# Mutations in a nanobody designed against a flavin reductase like domain-containing protein

The target was a bacterial flavin reductase like domain-containing protein.

Target sequence: MDGEIQAARREVSQPQQMPQLPGSPKELEGVEQALLALSYGVHVIGSRSSDGTLNAMLADWVMQVSFKPRLIAVAIENDARTLRFIRETNAFTVNLLHEKDGPEIARKVVMPSEGSKVRGRSEEAAAKVIDKLAEIPYGLHKSGCPVLDKGLGWIACQAEQFFPAGDHTIVVGRCVEGERLRPGEMLIERDLGWEYGG

Starting nanobody, numbered sequentially along the chain: QVQLVESGGGLVQAGGSLRLSCTASGRITSRSLMAWFRQAPGKEREFLATVFLGGGTTYYMDSVKGRFTISRDKGKNTVYLQMDSLKPEDTAVYYCTAQPIFGQGTEYWGQGTQVTVSS

This is the structural model for those sequences.
């Protein structure tokens, strides 16, 4: 009556040897397709360098990881400016995009339509930096990090730990202040009509 | 590494059409977008249109909406910019770009292709 259960119990009885190397190309295609099914909210990570330069980064790999204390985790590419800024100041904001105006905000963070001038920099330096906040109204949290004027809400975080994770670093931040700005739902990737996968 | 190569530029009379192509060498994932910019002599580089490679969603600037169409070849690393009803003001070097949607990955740019629209 429980034939499938008998087979499962036998697999649990032995310790595993060292992990296998990556699988065949076909097995890795299956992993990629499964990863594409993960659902994510859409966030803007605000940060500030030690010299006062601001940055914004669109992020989907954000999750709460603790209640006591309240901790949030963000996976950030190892060579990202946002990661460098967070390491310098130990501060960042998580701005939750709203379902209604979030798509336009996301586009403006990813692909600003105006020139790539850097505020307060020399003209030679301005050619190399895109101001991710140029078209997006924001204020400053007392940490100096940008908080978007619009959105579902925001959380100000103090970075506590950094964990290497392949080509990313997981930043774990203590949630120290925040606000739900308006009613409604968070923007999720599926609502954008964008397909997101790894 | 990803390299982008634009083609299809040239000289065209006002009112005419051109189709630009951009082919990426290397891997570009469905978590990326590709976009077209242009830069006219003495002017700043201007965003025109983008396509999100996962679902194919597009966005256009008002200056080209209705005249330009961005598209991609399903299953290939190629995007197109179909340019109709061309005006002398459309004269510029046209650039293709590719970048990830999330995070802060590498932004790739092509060398550009010249489009000249004569009266």
């Amino acid at each position: 009556m429980d034939g499938e259960i008998q087979a499962a119990r036998r697999e649990v009885s032995q310790p595993q040897q060292m992990p296998q190397l990556p699988g065949s190309p076909k097995e890795l295609e299956g992993v990629e397709q499964a990863l594409l099914a993960l659902s994510y909210g859409v966030h803007v990570i605000g940060s500030r360098s030690s010299d006062g330069t601001l940055n914004a980064m669109l992020a989907d790999w954000v999750m709460q990881v603790s209640f006591k204390p309240r901790l949030i985790a963000v996976a950030i590419e190892n060579d990202a400016r946002t990661l460098r800024f967070i390491r310098e100041t130990n501060a960042f904001t998580v701005n939750l995009l709203h379902e209604k105006d979030g798509p336009e905000i996301a586009r403006k963070v990813v692909m600003p339509s105006e020139g790539s001038k850097v505020r307060g920099r020399s003209e030679e330096a301005a050619a190399k930096v895109i101001d991710k906040l140029a078209e997006i109204p924001y204020g400053l949290h007392k940490s100096g990090c940008p908080v978007l004027d619009k959105g579902l809400g925001w959380i100000a975080c103090q970075a506590e730990q950094f964990f290497p994770a392949g080509d990313h670093t997981i930043v774990v931040g203590r949630c120290v202040e925040g606000e739900r700005l308006r009613p409604g739902e968070m923007l999720i990737e599926r609502d954008l009509g964008w397909e997101y996968g790894g | 590494q990803v390299q982008l190569v634009e083609s299809g530029g040239g000289l065209v009379q006002a009112g005419g059409s051109l189709r630009l192509s951009c082919t990426a060498s290397g891997r570009i994932t469905s978590r990326s977008l590709m976009a077209w910019f242009r830069q006219a002599p003495g002017k700043e580089r201007e965003f025109l249109a983008t396509v999100f490679l996962g679902g194919g969603t597009t966005y256009y600037m008002d200056s080209v909406k209705g005249r330009f169409t961005i598209s991609r070849d399903k299953g290939k690393n190629t995007v197109y910019l179909q340019m109709d009803s061309l005006k002398p003001e459309d004269t510029a070097v046209y650039y293709c770009t590719a970048q990830p949607i999330f995070g802060q990955g590498t932004e790739y740019w092509g060398q550009g292709t010249q489009v000249t629209v004569s009266s």

All structures and outcomes described here were computational predictions, and none was confirmed by experiment.

## P100->S and G103->N

Together, P100->S and G103->N in the binder's CDR3 were predicted to strengthen binding. S100 formed a hydrogen bond to target E77, whereas proline had lacked a stable partner. N103 kept glycine's backbone pairing with target L58, extended it to E77, hydrogen-bonded to the side chain and backbone of D60, and rested against W61. Either mutation could have contributed, and both entered the parent sequence.

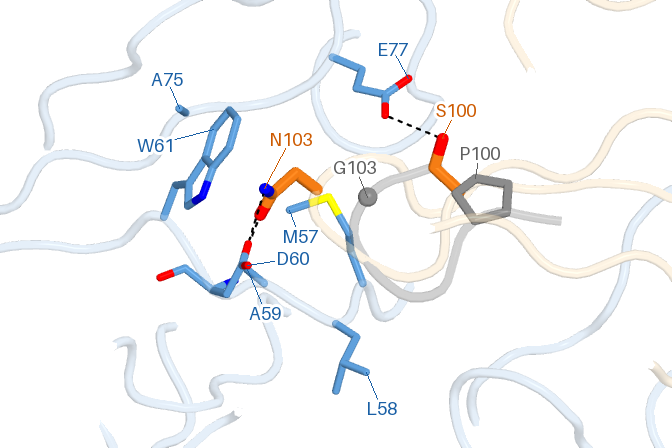
G103->N and P100->S near target L58, D60, W61 and E77, with old side chains in gray, new ones in orange and target residues in blue. These views use one predicted model apiece and draw its polar contacts as dashes; the text counts only contacts that most of the models share.

## G54->L and E107->D

Predicted affinity was lower with G54->L in CDR2 and E107->D in CDR3, and neither was kept. L54 reached target E195 from a position that had made little contact. However, binder E107 had formed salt bridges with target R81 and K132 and lain against V129 and I130, while the shorter aspartate held no lasting contact. The binder also shifted, and the loss could not be assigned to either mutation alone.

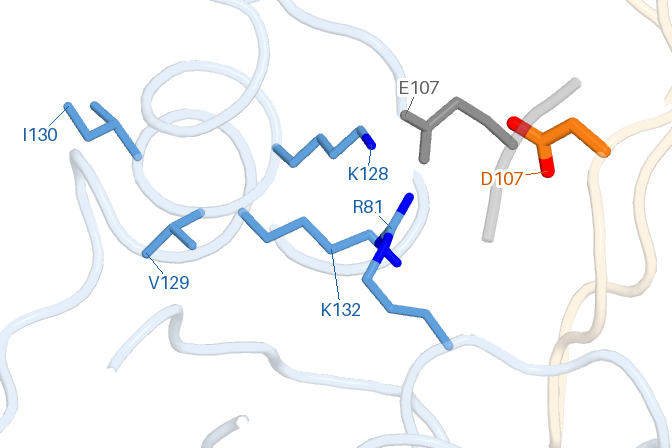
E107->D beside target R81, V129, I130 and K132.

## N103->E

The CDR3 mutation N103->E was predicted to diminish binding sharply and was discarded. The mutant could not be placed on the target with confidence, so its contacts were unknown. Asparagine had hydrogen-bonded to target D60 and paired with the backbone of E77. A longer, negatively charged side chain unable to donate hydrogen bonds was probably ill suited to these acidic neighbors.

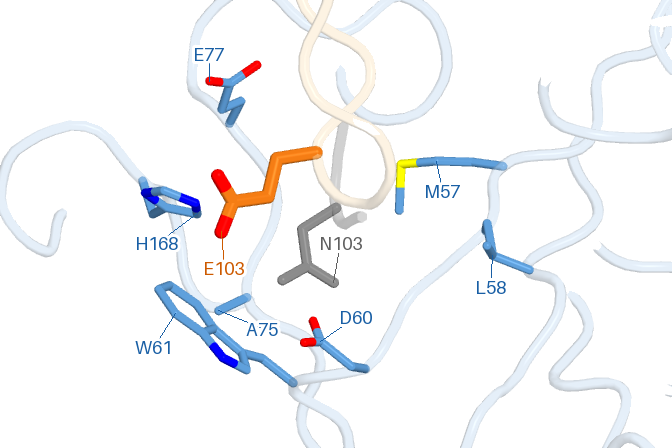
N103->E among target L58, D60, W61 and E77.

## G55->S

In CDR2, G55->S was expected to enhance affinity, and it joined the parent sequence. Glycine had only grazed target Y196, whereas serine lay against W194 and hydrogen-bonded to the backbone of G193 and W194. Binder I101 also gained contact with target V110, although binder Q99 lost its hydrogen bond to target K132. The small hydroxyl side chain plausibly anchored CDR2 to the exposed backbone of the target loop.

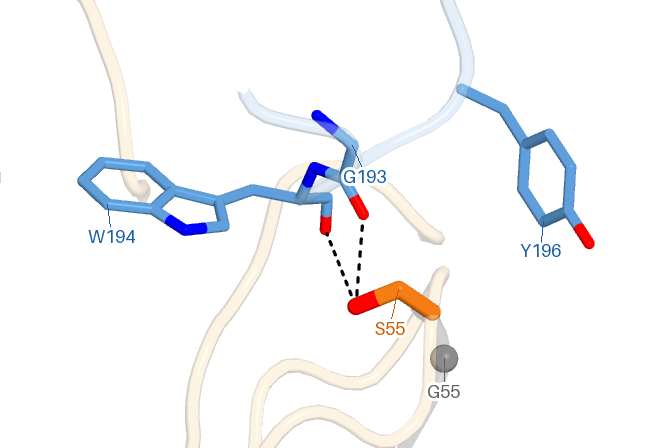
G55->S beside target G193, W194 and Y196.

## F102->L and Y108->F

The CDR3 mutant carrying F102->L and Y108->F was expected to be a weaker binder and was set aside. Leucine retained phenylalanine's contacts with target L58, A59 and D60 but exchanged E189 and E195 for Y196, and binder R31 lost its salt bridge to target E189. Binder position 108 stayed in marginal contact with target D79. Removal of the ring at 102 was thus the likelier cause, though it was not isolated.

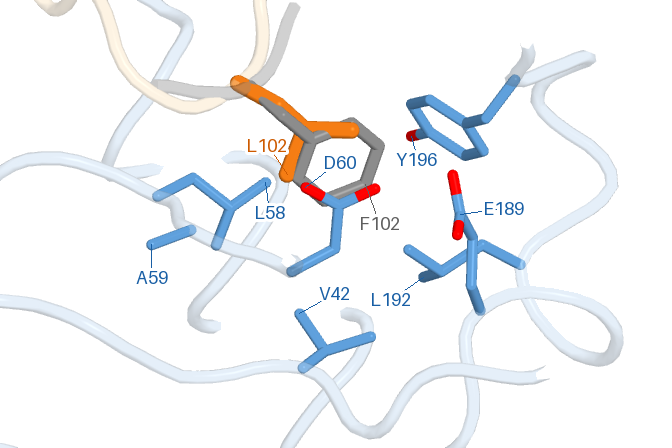
F102->L among target L58, A59, D60, E189 and Y196.

## F52->Y and I101->D

Combining F52->Y in CDR2 with I101->D in CDR3 was predicted to weaken binding greatly, so the parent sequence stood. Y52 still met target W194 but no longer M111. Binder I101 had nestled against target V110, W194 and E195, while aspartate merely brushed E77. Placing a charge at a largely hydrophobic contact probably mattered most, although the tyrosine could have shared the cost.

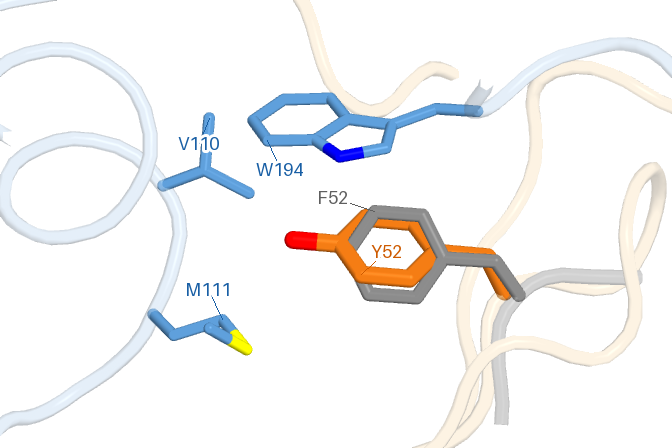
F52->Y beside target V110, M111 and W194.

## I101->E

With I101->E alone, predicted affinity was far lower, and the mutant was rejected. Glutamate left isoleucine's site at target V110 and W194 and hydrogen-bonded to H168, lying close to the like charge of E77. The binder moved, and its N103 lost the backbone pairing with target L58. Lost hydrophobic packing and charge repulsion offered a likely explanation, consistent with the aspartate mutant.

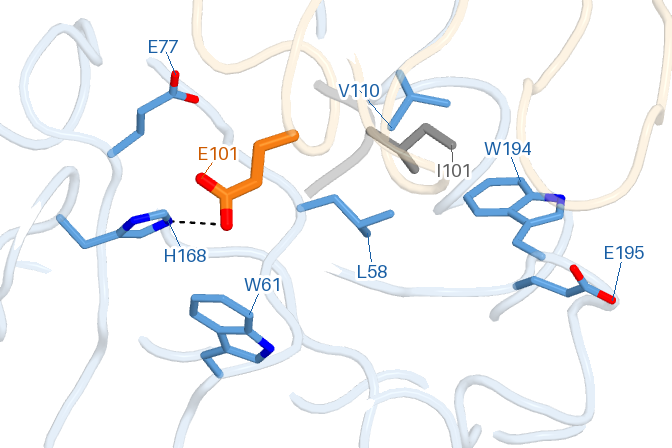
I101->E with target E77, V110, H168 and W194.

## F102->Q

F102->Q was expected to reduce affinity and was not adopted. This CDR3 glutamine paired its backbone with target D60 and touched W61, but gave up the ring's contacts with L58, A59, E189 and E195. Binder R31 also lost its salt bridge to target D60, and binder S100 its hydrogen bond to target E77. The new backbone interaction apparently could not replace a broad aromatic surface.

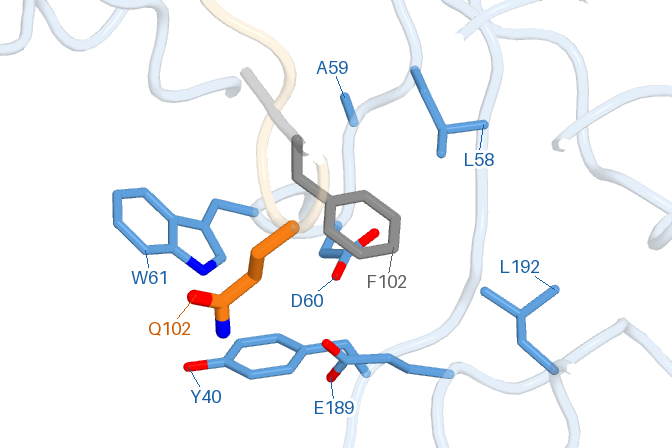
F102->Q among target L58, A59, D60, W61 and E189.

## N103->G

The reversion N103->G was predicted to diminish binding, so asparagine stayed in CDR3. Glycine preserved the backbone pairing with target L58 and E77 but lost the hydrogen bonds to D60 and the contact with A75. Because binder S100 remained in place, this comparison isolated a benefit of asparagine, most likely from its amide side chain engaging target D60.

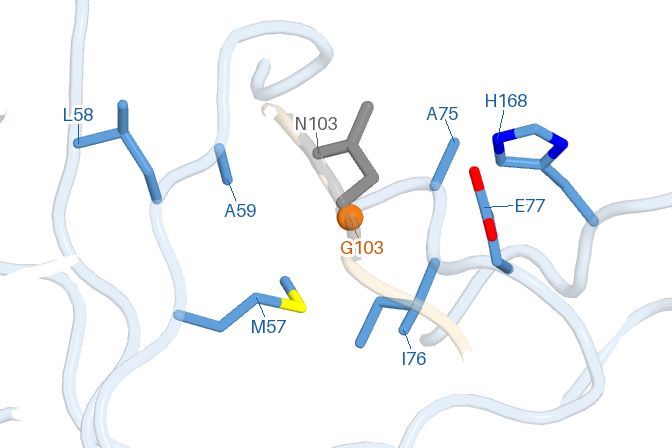
N103->G beside target L58, A59, A75 and E77.

## S30->M and F102->N

A much weaker binder was expected from S30->M in CDR1 with F102->N in CDR3, and the pair was dropped. S30 had skimmed target W194, E195 and Y196, and methionine found no consistent partner. N102 hydrogen-bonded to target D60 but abandoned the rest of the surface that phenylalanine had covered, and the binder changed position. The result again suggested a need for the ring, though methionine's share was unresolved.

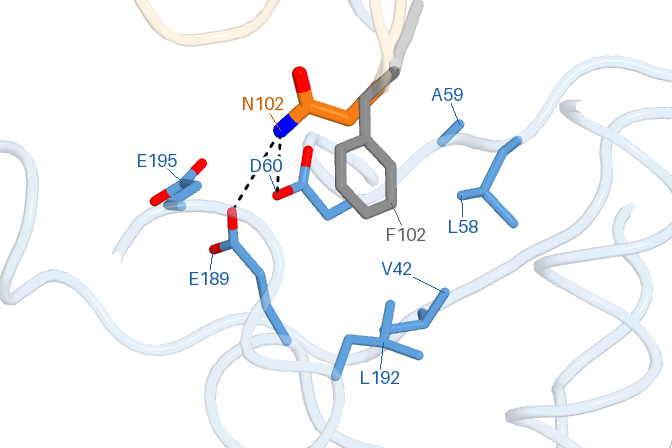
F102->N among target L58, A59, D60, E189 and E195.

## R31->Y and F102->K

R31->Y in CDR1 and F102->K in CDR3 were together predicted to weaken binding severely, leaving the parent sequence unchanged. No reliable arrangement of the complex emerged, so new contacts could not explain the outcome. The mutations removed both an arginine that had formed salt bridges with target D60, E189 and E195 and a ring that had lain against the same residues. A lysine at 102 evidently did not compensate.

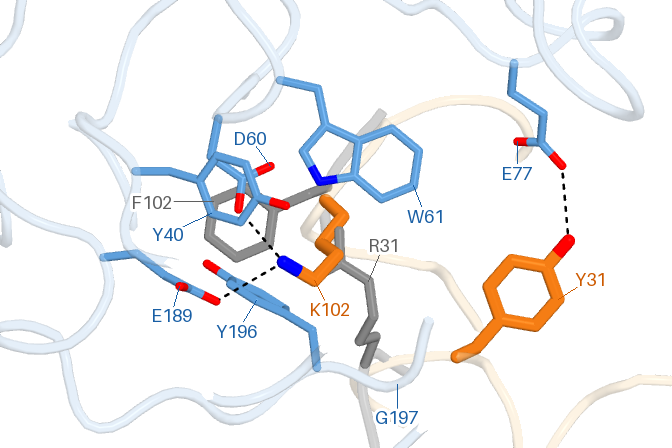
F102->K and R31->Y with target D60, W61, E189 and Y196.

## G54->F

Predicted affinity was lower for G54->F, and CDR2 kept its glycine. The ring reached target L36, E195, Y196 and G197, where glycine had made almost no contact. Elsewhere, however, binder S55 and I101 lost their packing against target W194 and V110, respectively, and binder T106 lost its backbone hydrogen bond to target D79. Bulk at 54 may have disturbed the seating of the loops, which would also fit the earlier leucine mutant.

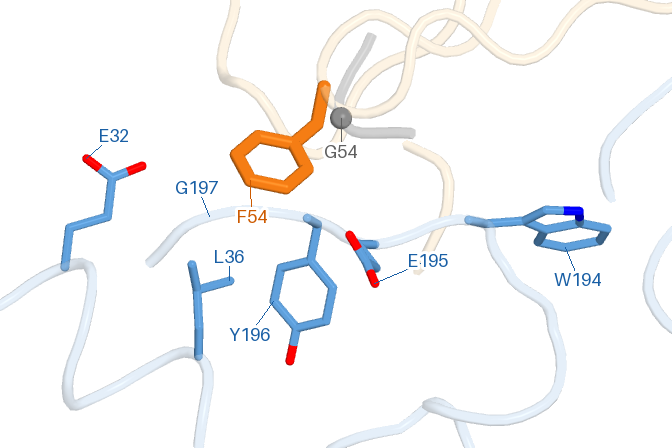
G54->F beside target L36, E195, Y196 and G197.

## R31->W

The single CDR1 mutation R31->W was expected to reduce affinity and was not retained. Tryptophan lay against target E189 and E195, but could not reproduce arginine's salt bridges with those residues and D60, and it lost contact with W61 and G197. A new salt bridge from binder R27 to target E77 did not rescue the mutant. The acidic cluster appeared to favor positive charge over aromatic bulk, in keeping with the tyrosine mutant.

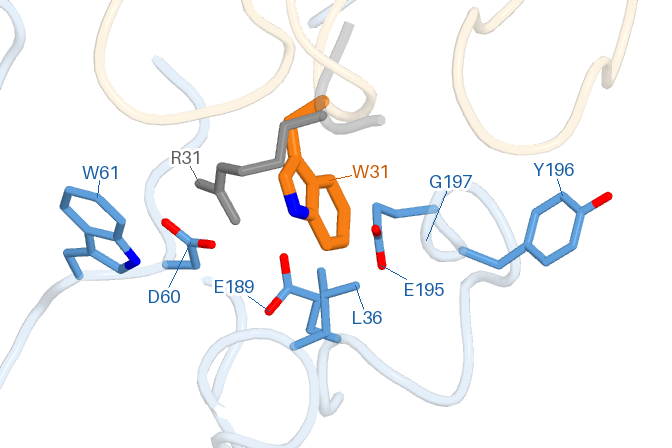
R31->W among target D60, W61, E189 and E195.

## G105->R and T106->Y

The adjacent CDR3 mutations G105->R and T106->Y were predicted to diminish binding substantially, and both were discarded. The backbone of G105 had hydrogen-bonded to target E77, and T106 had engaged target D79 through its backbone and hydroxyl. Arginine only skirted target D79 and A80, and tyrosine made no persistent contact. This stretch probably needed small residues to approach the target, although the individual effects were not separated.

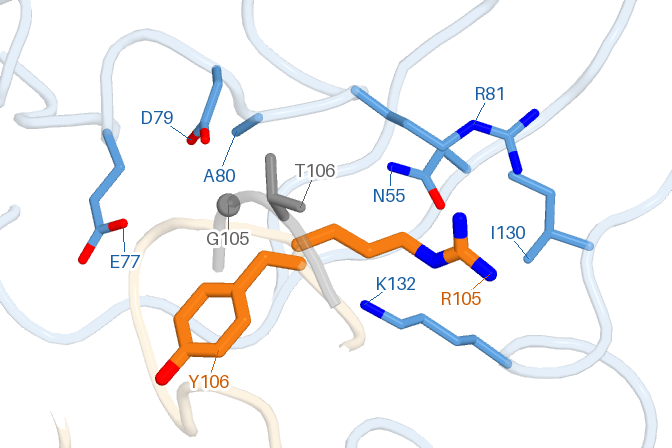
G105->R and T106->Y near target E77, D79 and A80.

## S30->H and E107->Q

S30->H in CDR1 with E107->Q in CDR3 was predicted to boost binding, and this mutant became the parent sequence. Histidine settled against target L36 and E195, where serine had been peripheral. Binder E107 had by this stage no stable contact, while glutamine, of similar length but able to donate hydrogen bonds, engaged the backbone of target S113. In the framework, binder E44 gained a salt bridge with target K117 and binder T50 met target P112. Credit belonged to the pair, as neither mutation was examined alone.

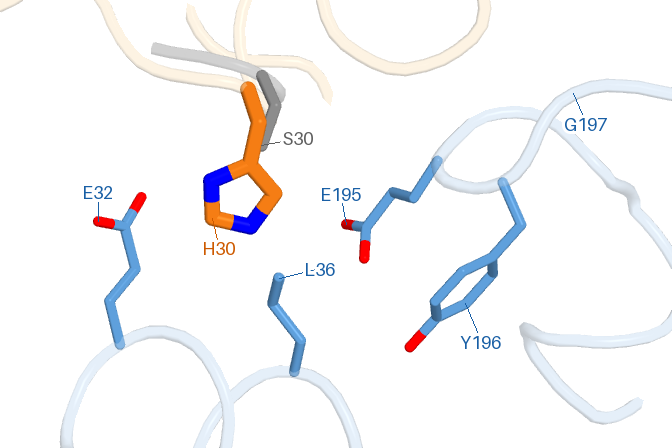
S30->H beside target E32, L36 and E195.

## L33->M and S100->P

The mutant with L33->M in CDR1 and S100->P in CDR3 was expected to be a weaker binder and was not carried forward. Methionine made firmer contact with target P112 than leucine had. Proline touched target E77 but could not supply serine's hydrogen bond, and the links from binder E44 and Q107 to target K117 and S113 disappeared. This supported a role for the serine hydroxyl without excluding a cost from methionine.

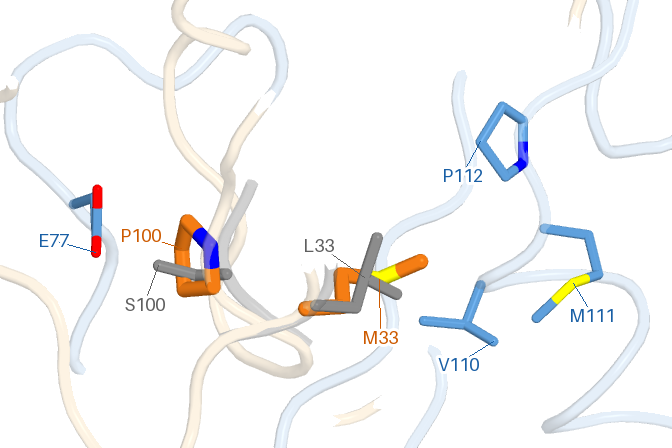
L33->M and S100->P with target E77, V110 and P112.

## I101->F

I101->F in CDR3 was predicted to weaken binding, so isoleucine was retained. Phenylalanine stayed against target W194 and reached E195 but lost V110, while binder Y108 gained a hydrogen bond to target D79. The penalty was smaller than those of the mutants with acidic residues here, suggesting that the site preferred a hydrophobic side chain and fitted isoleucine's branched shape better than a ring.

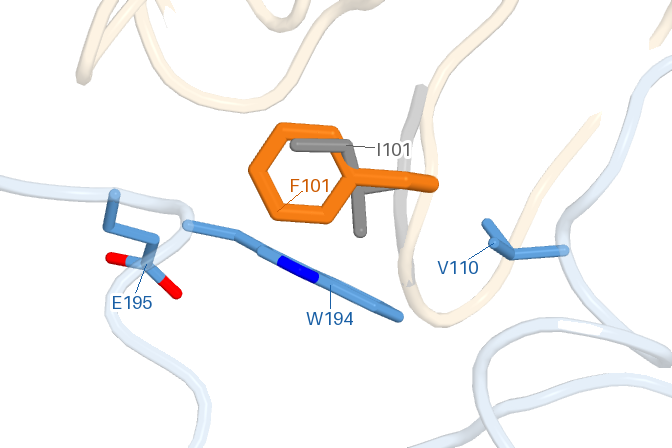
I101->F beside target V110, W194 and E195.

## The design with S30->H, G55->S, P100->S, G103->N and E107->Q

The best design overall carried these five mutations, and its predicted affinity was far higher than that of the starting nanobody. Its interface was modelled with confidence.

Final sequence: QVQLVESGGGLVQAGGSLRLSCTASGRITHRSLMAWFRQAPGKEREFLATVFLGSGTTYYMDSVKGRFTISRDKGKNTVYLQMDSLKPEDTAVYYCTAQSIFNQGTQYWGQGTQVTVSS

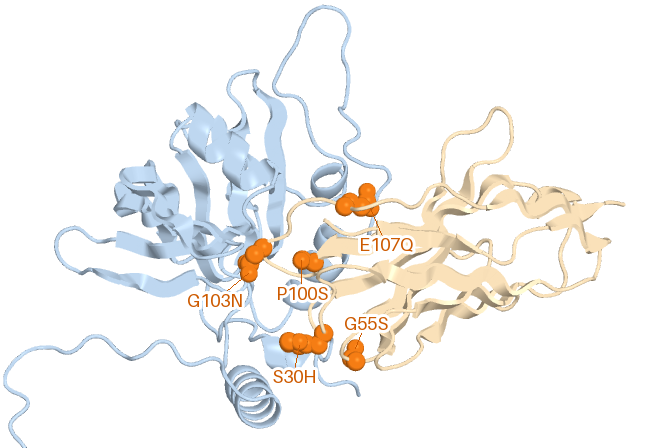
The whole final complex, with the target in pale blue, the binder in pale orange and the side chains that differ from the start as orange spheres.

The predictions favored a binder whose CDR3 paired its backbone with target L58 and E77 and surrounded that pairing with closely fitted side chains. These were a branched hydrophobic residue at 101 against target V110 and W194, phenylalanine at 102 across target L58, A59, D60 and E189, and asparagine at 103 hydrogen-bonded to target D60. Single mutations supported each of these choices. Small residues at binder positions 100, 105 and 106, hydrogen-bonded to target E77 and D79, were also favored, though only on the evidence of paired mutations.

Outside CDR3, the predictions favored arginine at 31 facing the target's acidic D60, E189 and E195, and serine at 55 against target W194, with glycine beside it at 54. Binder H30 and Q107 were favored as a pair. Binder F37, F47, T50, F52 and Y59 covered the target loop around M111 and P112, although their individual importance was untested.

The predictions disfavored acidic residues at binder positions 101 and 103, loss of the ring at 102 or of the positive charge at 31, and bulk at 54 or at 105 and 106 together. Added contact from a larger side chain did not raise predicted affinity when it displaced the central packing and hydrogen bonds.